Mutations in an antibody Fv against a Patescibacteria nucleotidyltransferase domain

The target is a polymerase beta nucleotidyltransferase domain-containing protein from the Patescibacteria group, possibly represented here by a single domain.

Target sequence: MLDEKTINEIKKIIFKYVDGQKDKVFIFGSRATGDGRKFSDVDIGIKSTRELKGEILINIKDACEESNIPYNIDIVDFSNVSKEFSNLALKKIIKLN

The site spans strand residues K24, F26 and K47, helix residues K83, N87 and L90, and loops that include K22, S48 to E51, F78 to V81, I93 and K95.

The binder is an antibody Fv whose heavy and light chain residues are marked HC and LC and numbered sequentially along each chain. Residues without a prefix belong to the target. All structures, and all verdicts on whether a mutation strengthens, weakens or maintains binding, come from computation rather than measurement.

Starting design: VH: EVQLQESGPSLVKPSQTLSLTCSVTGDSVASDRWNWIRKFPGNKLEYMGYIDEFDDSDYNPSLESRISITRDTSKNQYYLQLNSVTTEDTATYFCARVDFRFNIDYWGQGTTLTVSS VL: QAVVTQESALTTSPGETVTLTCRSSTGAVTTDNHANWVQEKPDHLFTGLIGGTSNRIPGVPARFSGSLIGDKAALTITGAQTEDEAIYFCALLYDWKWVFGGGTKLTVL

The two are predicted to dock like this:
Amino acid sequence: MLDEKTINEIKKIIFKYVDGQKDKVFIFGSRATGDGRKFSDVDIGIKSTRELKGEILINIKDACEESNIPYNIDIVDFSNVSKEFSNLALKKIIKLN
Amino acid sequence: EVQLQESGPSLVKPSQTLSLTCSVTGDSVASDRWNWIRKFPGNKLEYMGYIDEFDDSDYNPSLESRISITRDTSKNQYYLQLNSVTTEDTATYFCARVDFRFNIDYWGQGTTLTVSS
Amino acid sequence: QAVVTQESALTTSPGETVTLTCRSSTGAVTTDNHANWVQEKPDHLFTGLIGGTSNRIPGVPARFSGSLIGDKAALTITGAQTEDEAIYFCALLYDWKWVFGGGTKLTVL
């Protein structure tokens, strides 16, 4: 389970690049279900009505690597995933906004 | 094949609360966005609101003070509540699915509501 | 608030190509508006045709296509058929909210 301090640091980075008033941002995968291991990746989903530019995703990942966050951050644009993937991922999430 | 079916009263008095149910088969109300849309006499369509796969609701600002959209995933249903109705709320009410790619693809048959004394 | 405008009526003949348009009061229609086209037949039979500007919904005949033309969204029916006589609504997405046009009554003579 991710602690609150780590979640808040992730939020600070992501919302520099993504509009927290319009886009939906969430943790999914093993970290959301509680099955995460100590150094497992943190999977972040973003759902927007607008196409996310690839440079935004790269900038977020770079900012996370430059930070004190002790995990690899994997960003998934939910505008481009399959319905089956989305349905499975959304069964258990932690909303960041 | 996704199917949506509206149910509820056909006649409601002014100032009362309208409550409608949409029953869904062929898909889960926990996935995608589930909308209420109404068609007025005179053939105008109005987006009313939705409940989505994040369990978040969004509403047309014109209705925000009196509308509520909720769901029950165990029954695979979602609901419309519209408070303080007037004769101007007389319309045919539709439930409709908007998929994860923003396609408005499946519609219910519609249920006509008259608001009259 | 945004206003979405469509032709009120159009007439075509079987076999002809007809194009319906959908204009936004806020400026040019883009793919971010996710233009949808919906067909209404009697009695309140609504069928989704096109979503995401140009994506044909499964089961919709290939003669229906969606695009952006100039500043507008467009629905083109290539080789119109008599059963295509209907009212066609466009819907544009603004900040998670749909705004519908007034509908175009298509007559196929």

Trial 1. HC D32Y + LC D32L is predicted to impair binding severely relative to the starting design. HC D32 in CDR-H1 forms a salt bridge with K83, and LC D32 in CDR-L1 rests against R50. The variant cannot be placed reliably on the target, but removing acids beside basic residues is a plausible cause.

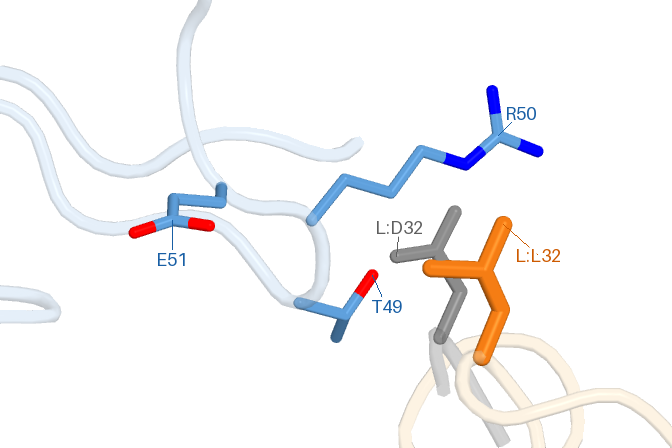
LC D32L beside T49, R50 and E51, with the old side chain gray, the new one orange and target residues blue. Only one of the repeated predictions is pictured each time, with dashes for its possible hydrogen bonds; the description keeps to bonds found in a majority of the models.

Trial 2. HC D56S + HC D99T + LC D32N is inferior to the starting design by the computed score. In CDR-H2, HC D56 pairs with both K24 and K95, whereas serine offers only a hydrogen bond to K95. LC N32 still meets R50, and HC position 99 makes no lasting contact either way. New hydrogen bonds from HC Y50 and HC R101 apparently fail to offset the lost charge pairing, and HC R33 now approaches the like-charged K24.

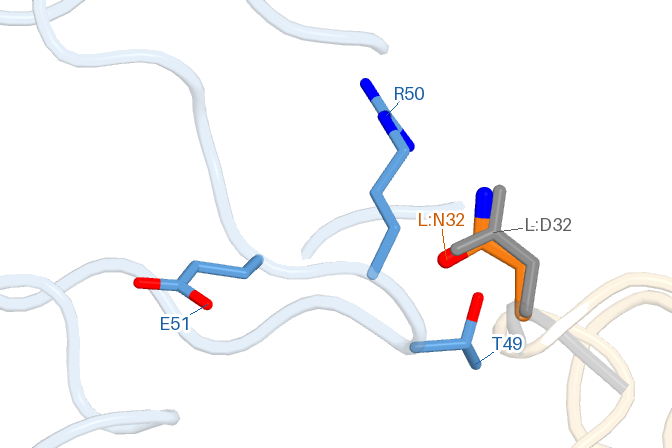
LC D32N with T49, R50 and E51.

Trial 3. HC S57T + HC V98T + HC F100N is predicted to improve binding. In CDR-H3, asparagine keeps the backbone hydrogen bond to K47 but gives up the phenylalanine's packing against V81, S82 and K83. Neither threonine, nor the residue it replaces, contacts the target steadily. HC E53 gains a salt bridge with K47, which may explain the benefit, though no single mutation can be credited. All three are carried forward.

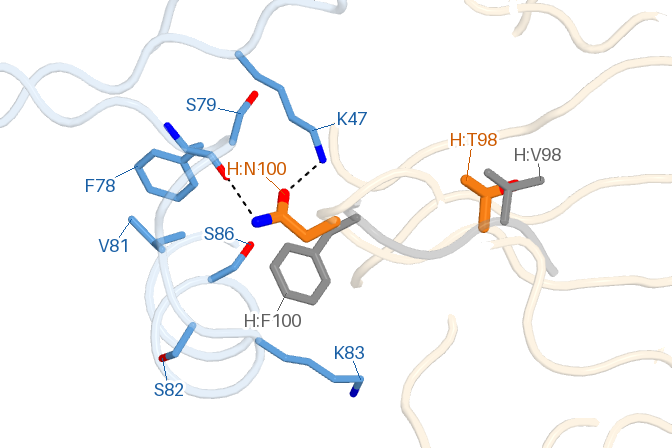
HC F100N and HC V98T near K47, V81, S82 and K83.

Trial 4. HC D52Q + LC W96D is predicted to be highly damaging compared with the best design so far. HC D52 in CDR-H2 forms a salt bridge with K24. LC W96 in CDR-L3 lies against K24, K47, S48 and T49 and hydrogen-bonds to the K22 backbone. No dependable complex emerges, probably because glutamine lacks the charge and aspartate the broad surface.

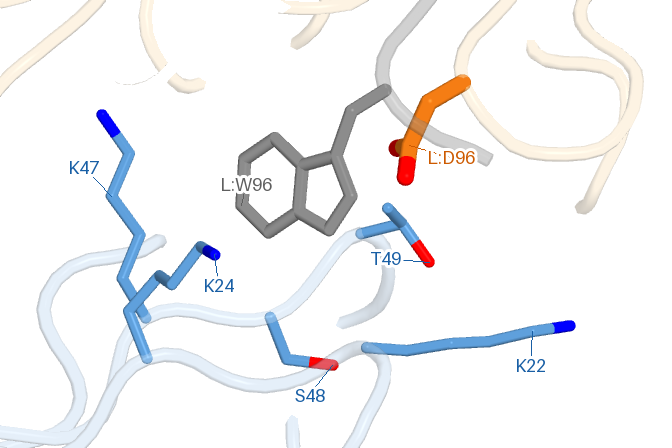
LC W96D with K22, K24, K47, S48 and T49.

Trial 5. HC E53Y + HC D56R + HC R101S is far inferior by the score. HC E53 pairs with K47 and touches L90, HC D56 pairs with K24 and K95, and HC R101 only grazes S79. The variant's placement is uncertain, but removing two acids and putting arginine among lysines would be expected to turn attraction into repulsion.

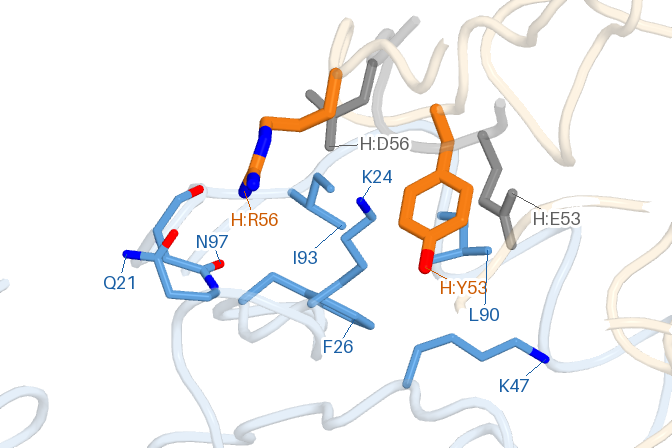
HC E53Y and HC D56R near K24, K47 and L90.

Trial 6. For HC F54L + LC D32L + LC W96L, the prediction is a large loss of binding. HC F54 in CDR-H2 packs against F26, I93, K24 and K47, and its backbone hydrogen-bonds to K95. No trustworthy arrangement is found. Leucine is hydrophobic but may be too small to replace either aromatic ring, and the acid beside R50 is also gone.

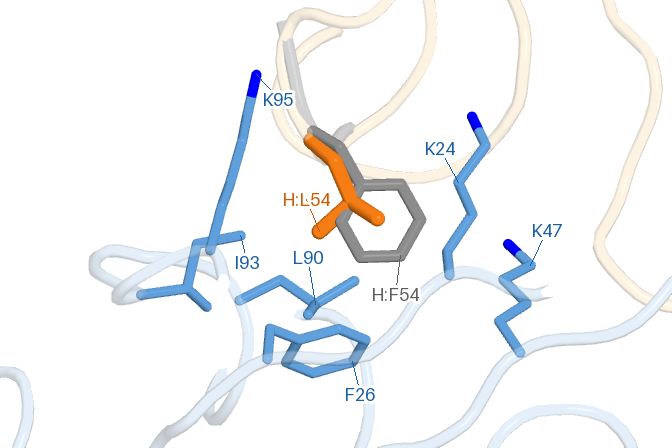
HC F54L among K24, F26, K47, L90, I93 and K95.

Trial 7. HC D32T + HC D52T + HC F102Y is predicted to impair binding greatly. The aspartates pair with K83 and K24 respectively, while HC F102 in CDR-H3 rests on T49. The model cannot settle on a binding position. Threonine can hydrogen-bond but cannot form these salt bridges, which seems a likelier cause than the tyrosine's added hydroxyl.

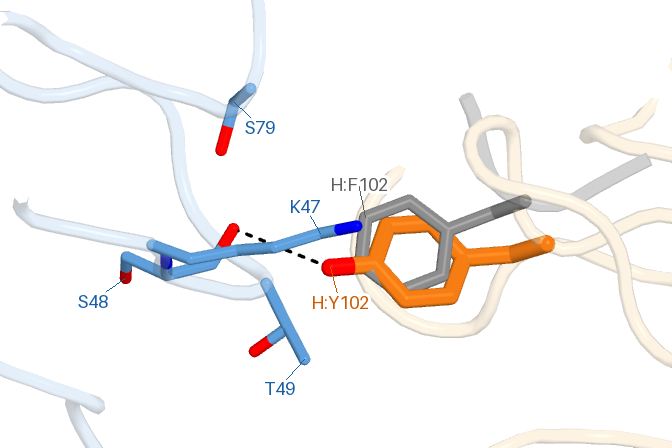
HC F102Y with K47, S48, T49 and S79.

Trial 8. HC S31Y + HC E53R + HC D56E is predicted to be very damaging, and it yields no reliable complex. HC S31 in CDR-H1 only brushes N87 beforehand. Arginine replaces the acidic partner of K47 and may repel that lysine. HC D56E preserves the charge, but its own effect cannot be separated here.

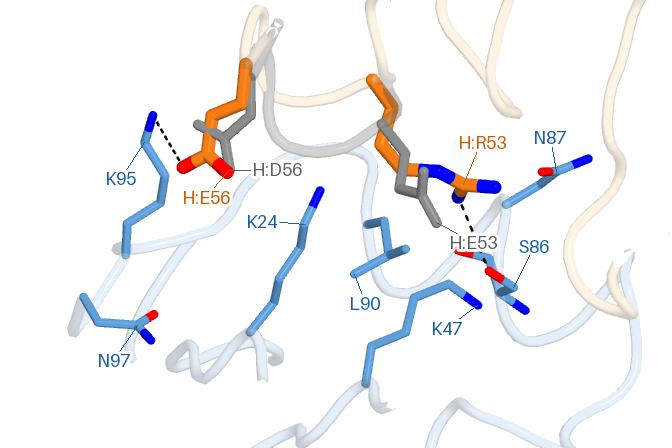
HC E53R and HC D56E near K24, K47, L90 and K95.

Trial 9. HC D52Y + HC R97I + HC F102Y falls far below the best design so far by the score. Isoleucine removes a positive charge in CDR-H3 close to K83, which should help in principle. However, the acid paired with K24 is lost and the ring on T49 is altered. With no credible binding geometry, the contributions remain unresolved.

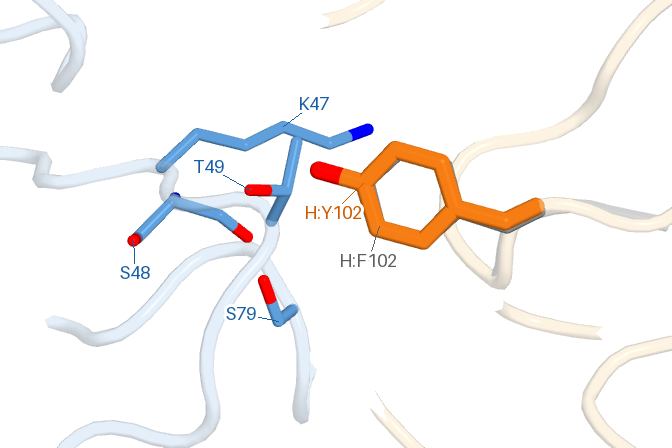
HC F102Y, laid onto the earlier design's pose, with K47, S48, T49 and S79.

Trial 10. HC Y50D + HC D52V is predicted to weaken binding sharply. Valine loses the salt bridge with K24, and the new aspartate, replacing a tyrosine that skims K24, does not take it over. HC R33 ends up near that lysine. HC F54 shifts toward K91 and K92, losing K24, F26 and its hydrogen bond to K95. This suggests that the acid's exact position matters and helps seat CDR-H2.

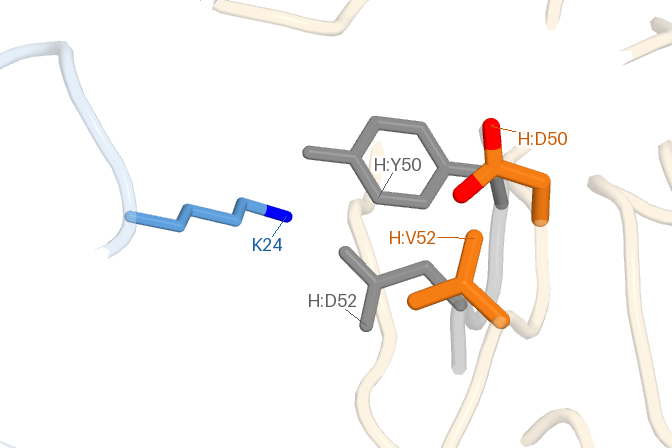
HC D52V and HC Y50D with K24.

Trial 11. LC H34T + LC D95E + LC W96L is predicted to impair binding. Threonine loses the hydrogen bond from CDR-L1 to the T49 backbone, and leucine retains only T49 among the tryptophan's partners. The longer LC E95 forms a salt bridge with K22, as LC D32 now does with R50. These charge pairs apparently cannot replace the lost packing and hydrogen bonds.

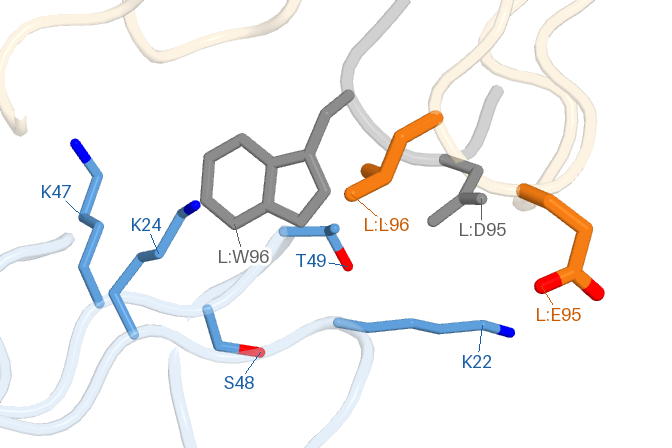
LC W96L and LC D95E with K22, K24, K47, S48 and T49.

Trial 12. HC Y50W + HC R97P + LC L93V is markedly inferior by the score. HC W50 still only skims K24, and proline removes the like charge near K83. The shorter valine in CDR-L3 no longer reaches T49, and LC W96 loses K24, although LC D32 gains a salt bridge with R50. These modest changes do not fully explain the drop; proline may also distort the base of CDR-H3.

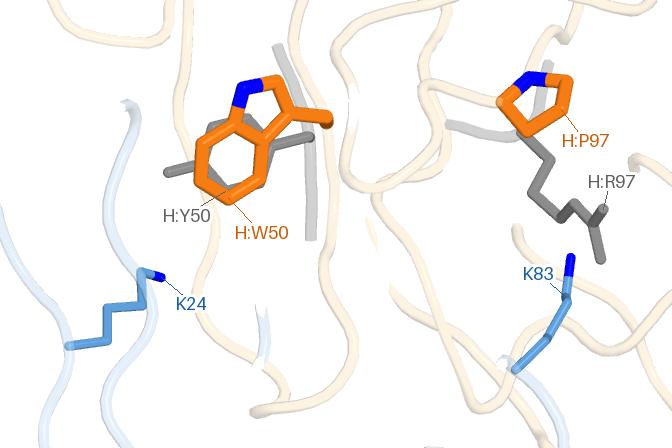
HC R97P and HC Y50W with K24 and K83.

Trial 13. LC D32H + LC H34S + LC W96T is predicted to be severely damaging. The original residues together hold the loop around T49 and R50, with the tryptophan also reaching K22, K24 and K47. No convincing complex is obtained, plausibly because serine and threonine are too short to maintain those contacts.

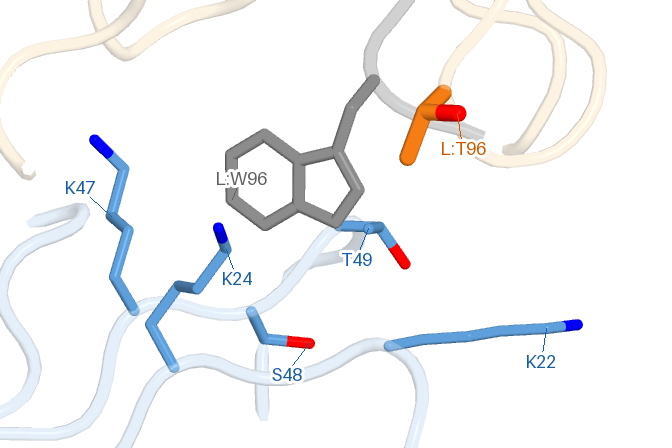
LC W96T with K22, K24, K47, S48 and T49.

Trial 14. HC R33Q + LC K97L is predicted to be advantageous. HC R33 in CDR-H1 places a positive charge close to K47, whereas the neutral glutamine makes no steady contact. LC position 97 in CDR-L3 has no lasting target contact before or after. Reduced repulsion from the basic site is the likely explanation, though the two mutations are not tested separately. Both are carried forward.

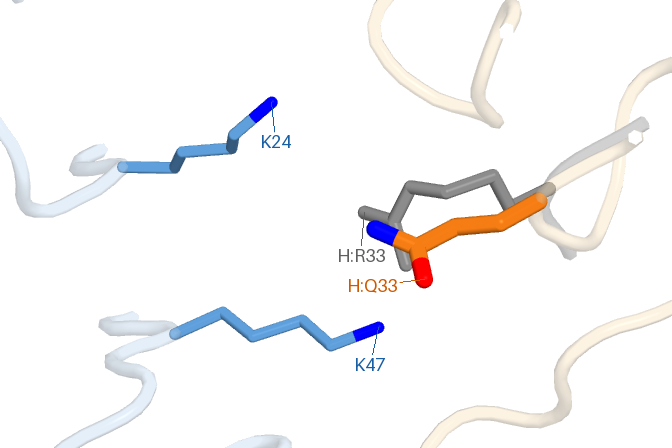
HC R33Q with K24 and K47.

Trial 15. HC S31A + HC N100Y + LC W96S is predicted to impair binding heavily. In the best design so far, HC S31 hydrogen-bonds to K83, and HC N100 to the backbone of F78 and V81. Alanine loses its bond, while tyrosine bonds to the V81 and K83 backbone and packs on S82 and K83. LC S96 keeps none of the tryptophan's contacts, probably the main cost, despite a new salt bridge between LC D95 and K22.

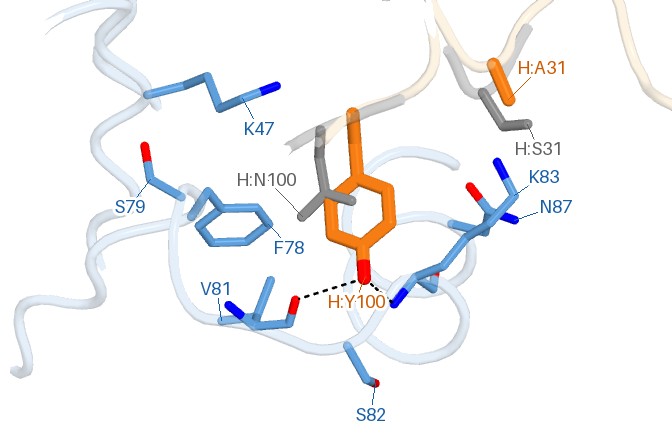
HC N100Y and HC S31A near F78, V81, S82, K83 and N87.

Trial 16. HC Y50F + HC D56N + LC L93F is much inferior by the score. Asparagine exchanges the salt bridges with K24 and K95 for a hydrogen bond to K95, again suggesting that charge matters here. HC F50 loses the slight touch on K24, and LC F93 still packs on T49. LC D95 gains a salt bridge with K22, but LC D32 loses a hydrogen bond to the E51 backbone.

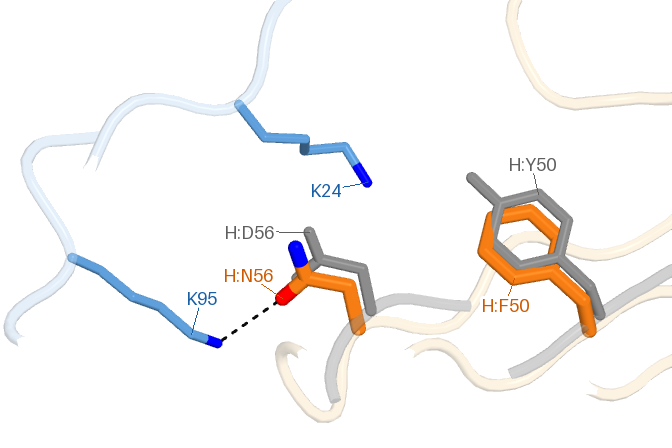
HC D56N and HC Y50F with K24 and K95.

The best design overall comes from trial 14 and carries HC R33Q + HC S57T + HC V98T + HC F100N + LC K97L. It is predicted to bind far better than the starting design, and its modelled interface is moderately confident.

Final design: VH: EVQLQESGPSLVKPSQTLSLTCSVTGDSVASDQWNWIRKFPGNKLEYMGYIDEFDDTDYNPSLESRISITRDTSKNQYYLQLNSVTTEDTATYFCARTDNRFNIDYWGQGTTLTVSS VL: QAVVTQESALTTSPGETVTLTCRSSTGAVTTDNHANWVQEKPDHLFTGLIGGTSNRIPGVPARFSGSLIGDKAALTITGAQTEDEAIYFCALLYDWLWVFGGGTKLTVL

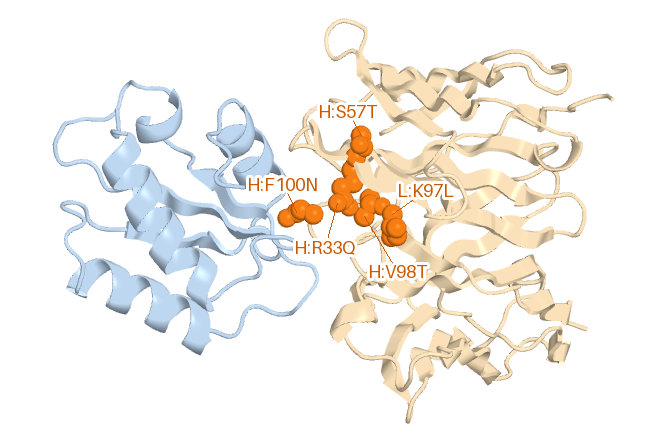
The final complex, with the target pale blue, the binder pale orange and side chains that differ from the start as orange spheres.

The predictions favor an acidic binder surface facing this lysine-rich site: HC D52 and HC D56 for K24 and K95, HC E53 for K47, and HC D27 and HC D32 for K83. They also favor large aromatic side chains at HC F54, against F26, L90 and I93, and at LC W96, against K24 and K47 to T49. LC H34 and HC N100 supply hydrogen bonds to the target backbone, while HC F102 and LC L93 pack on T49 and LC D32 lies against R50.

Because every trial combines mutations, these individual roles are inferences. The predictions favor keeping the paired acids where they are, leaving the two main aromatic side chains at full size, and avoiding positive charge near K24 and K47, as with a neutral residue at HC position 33.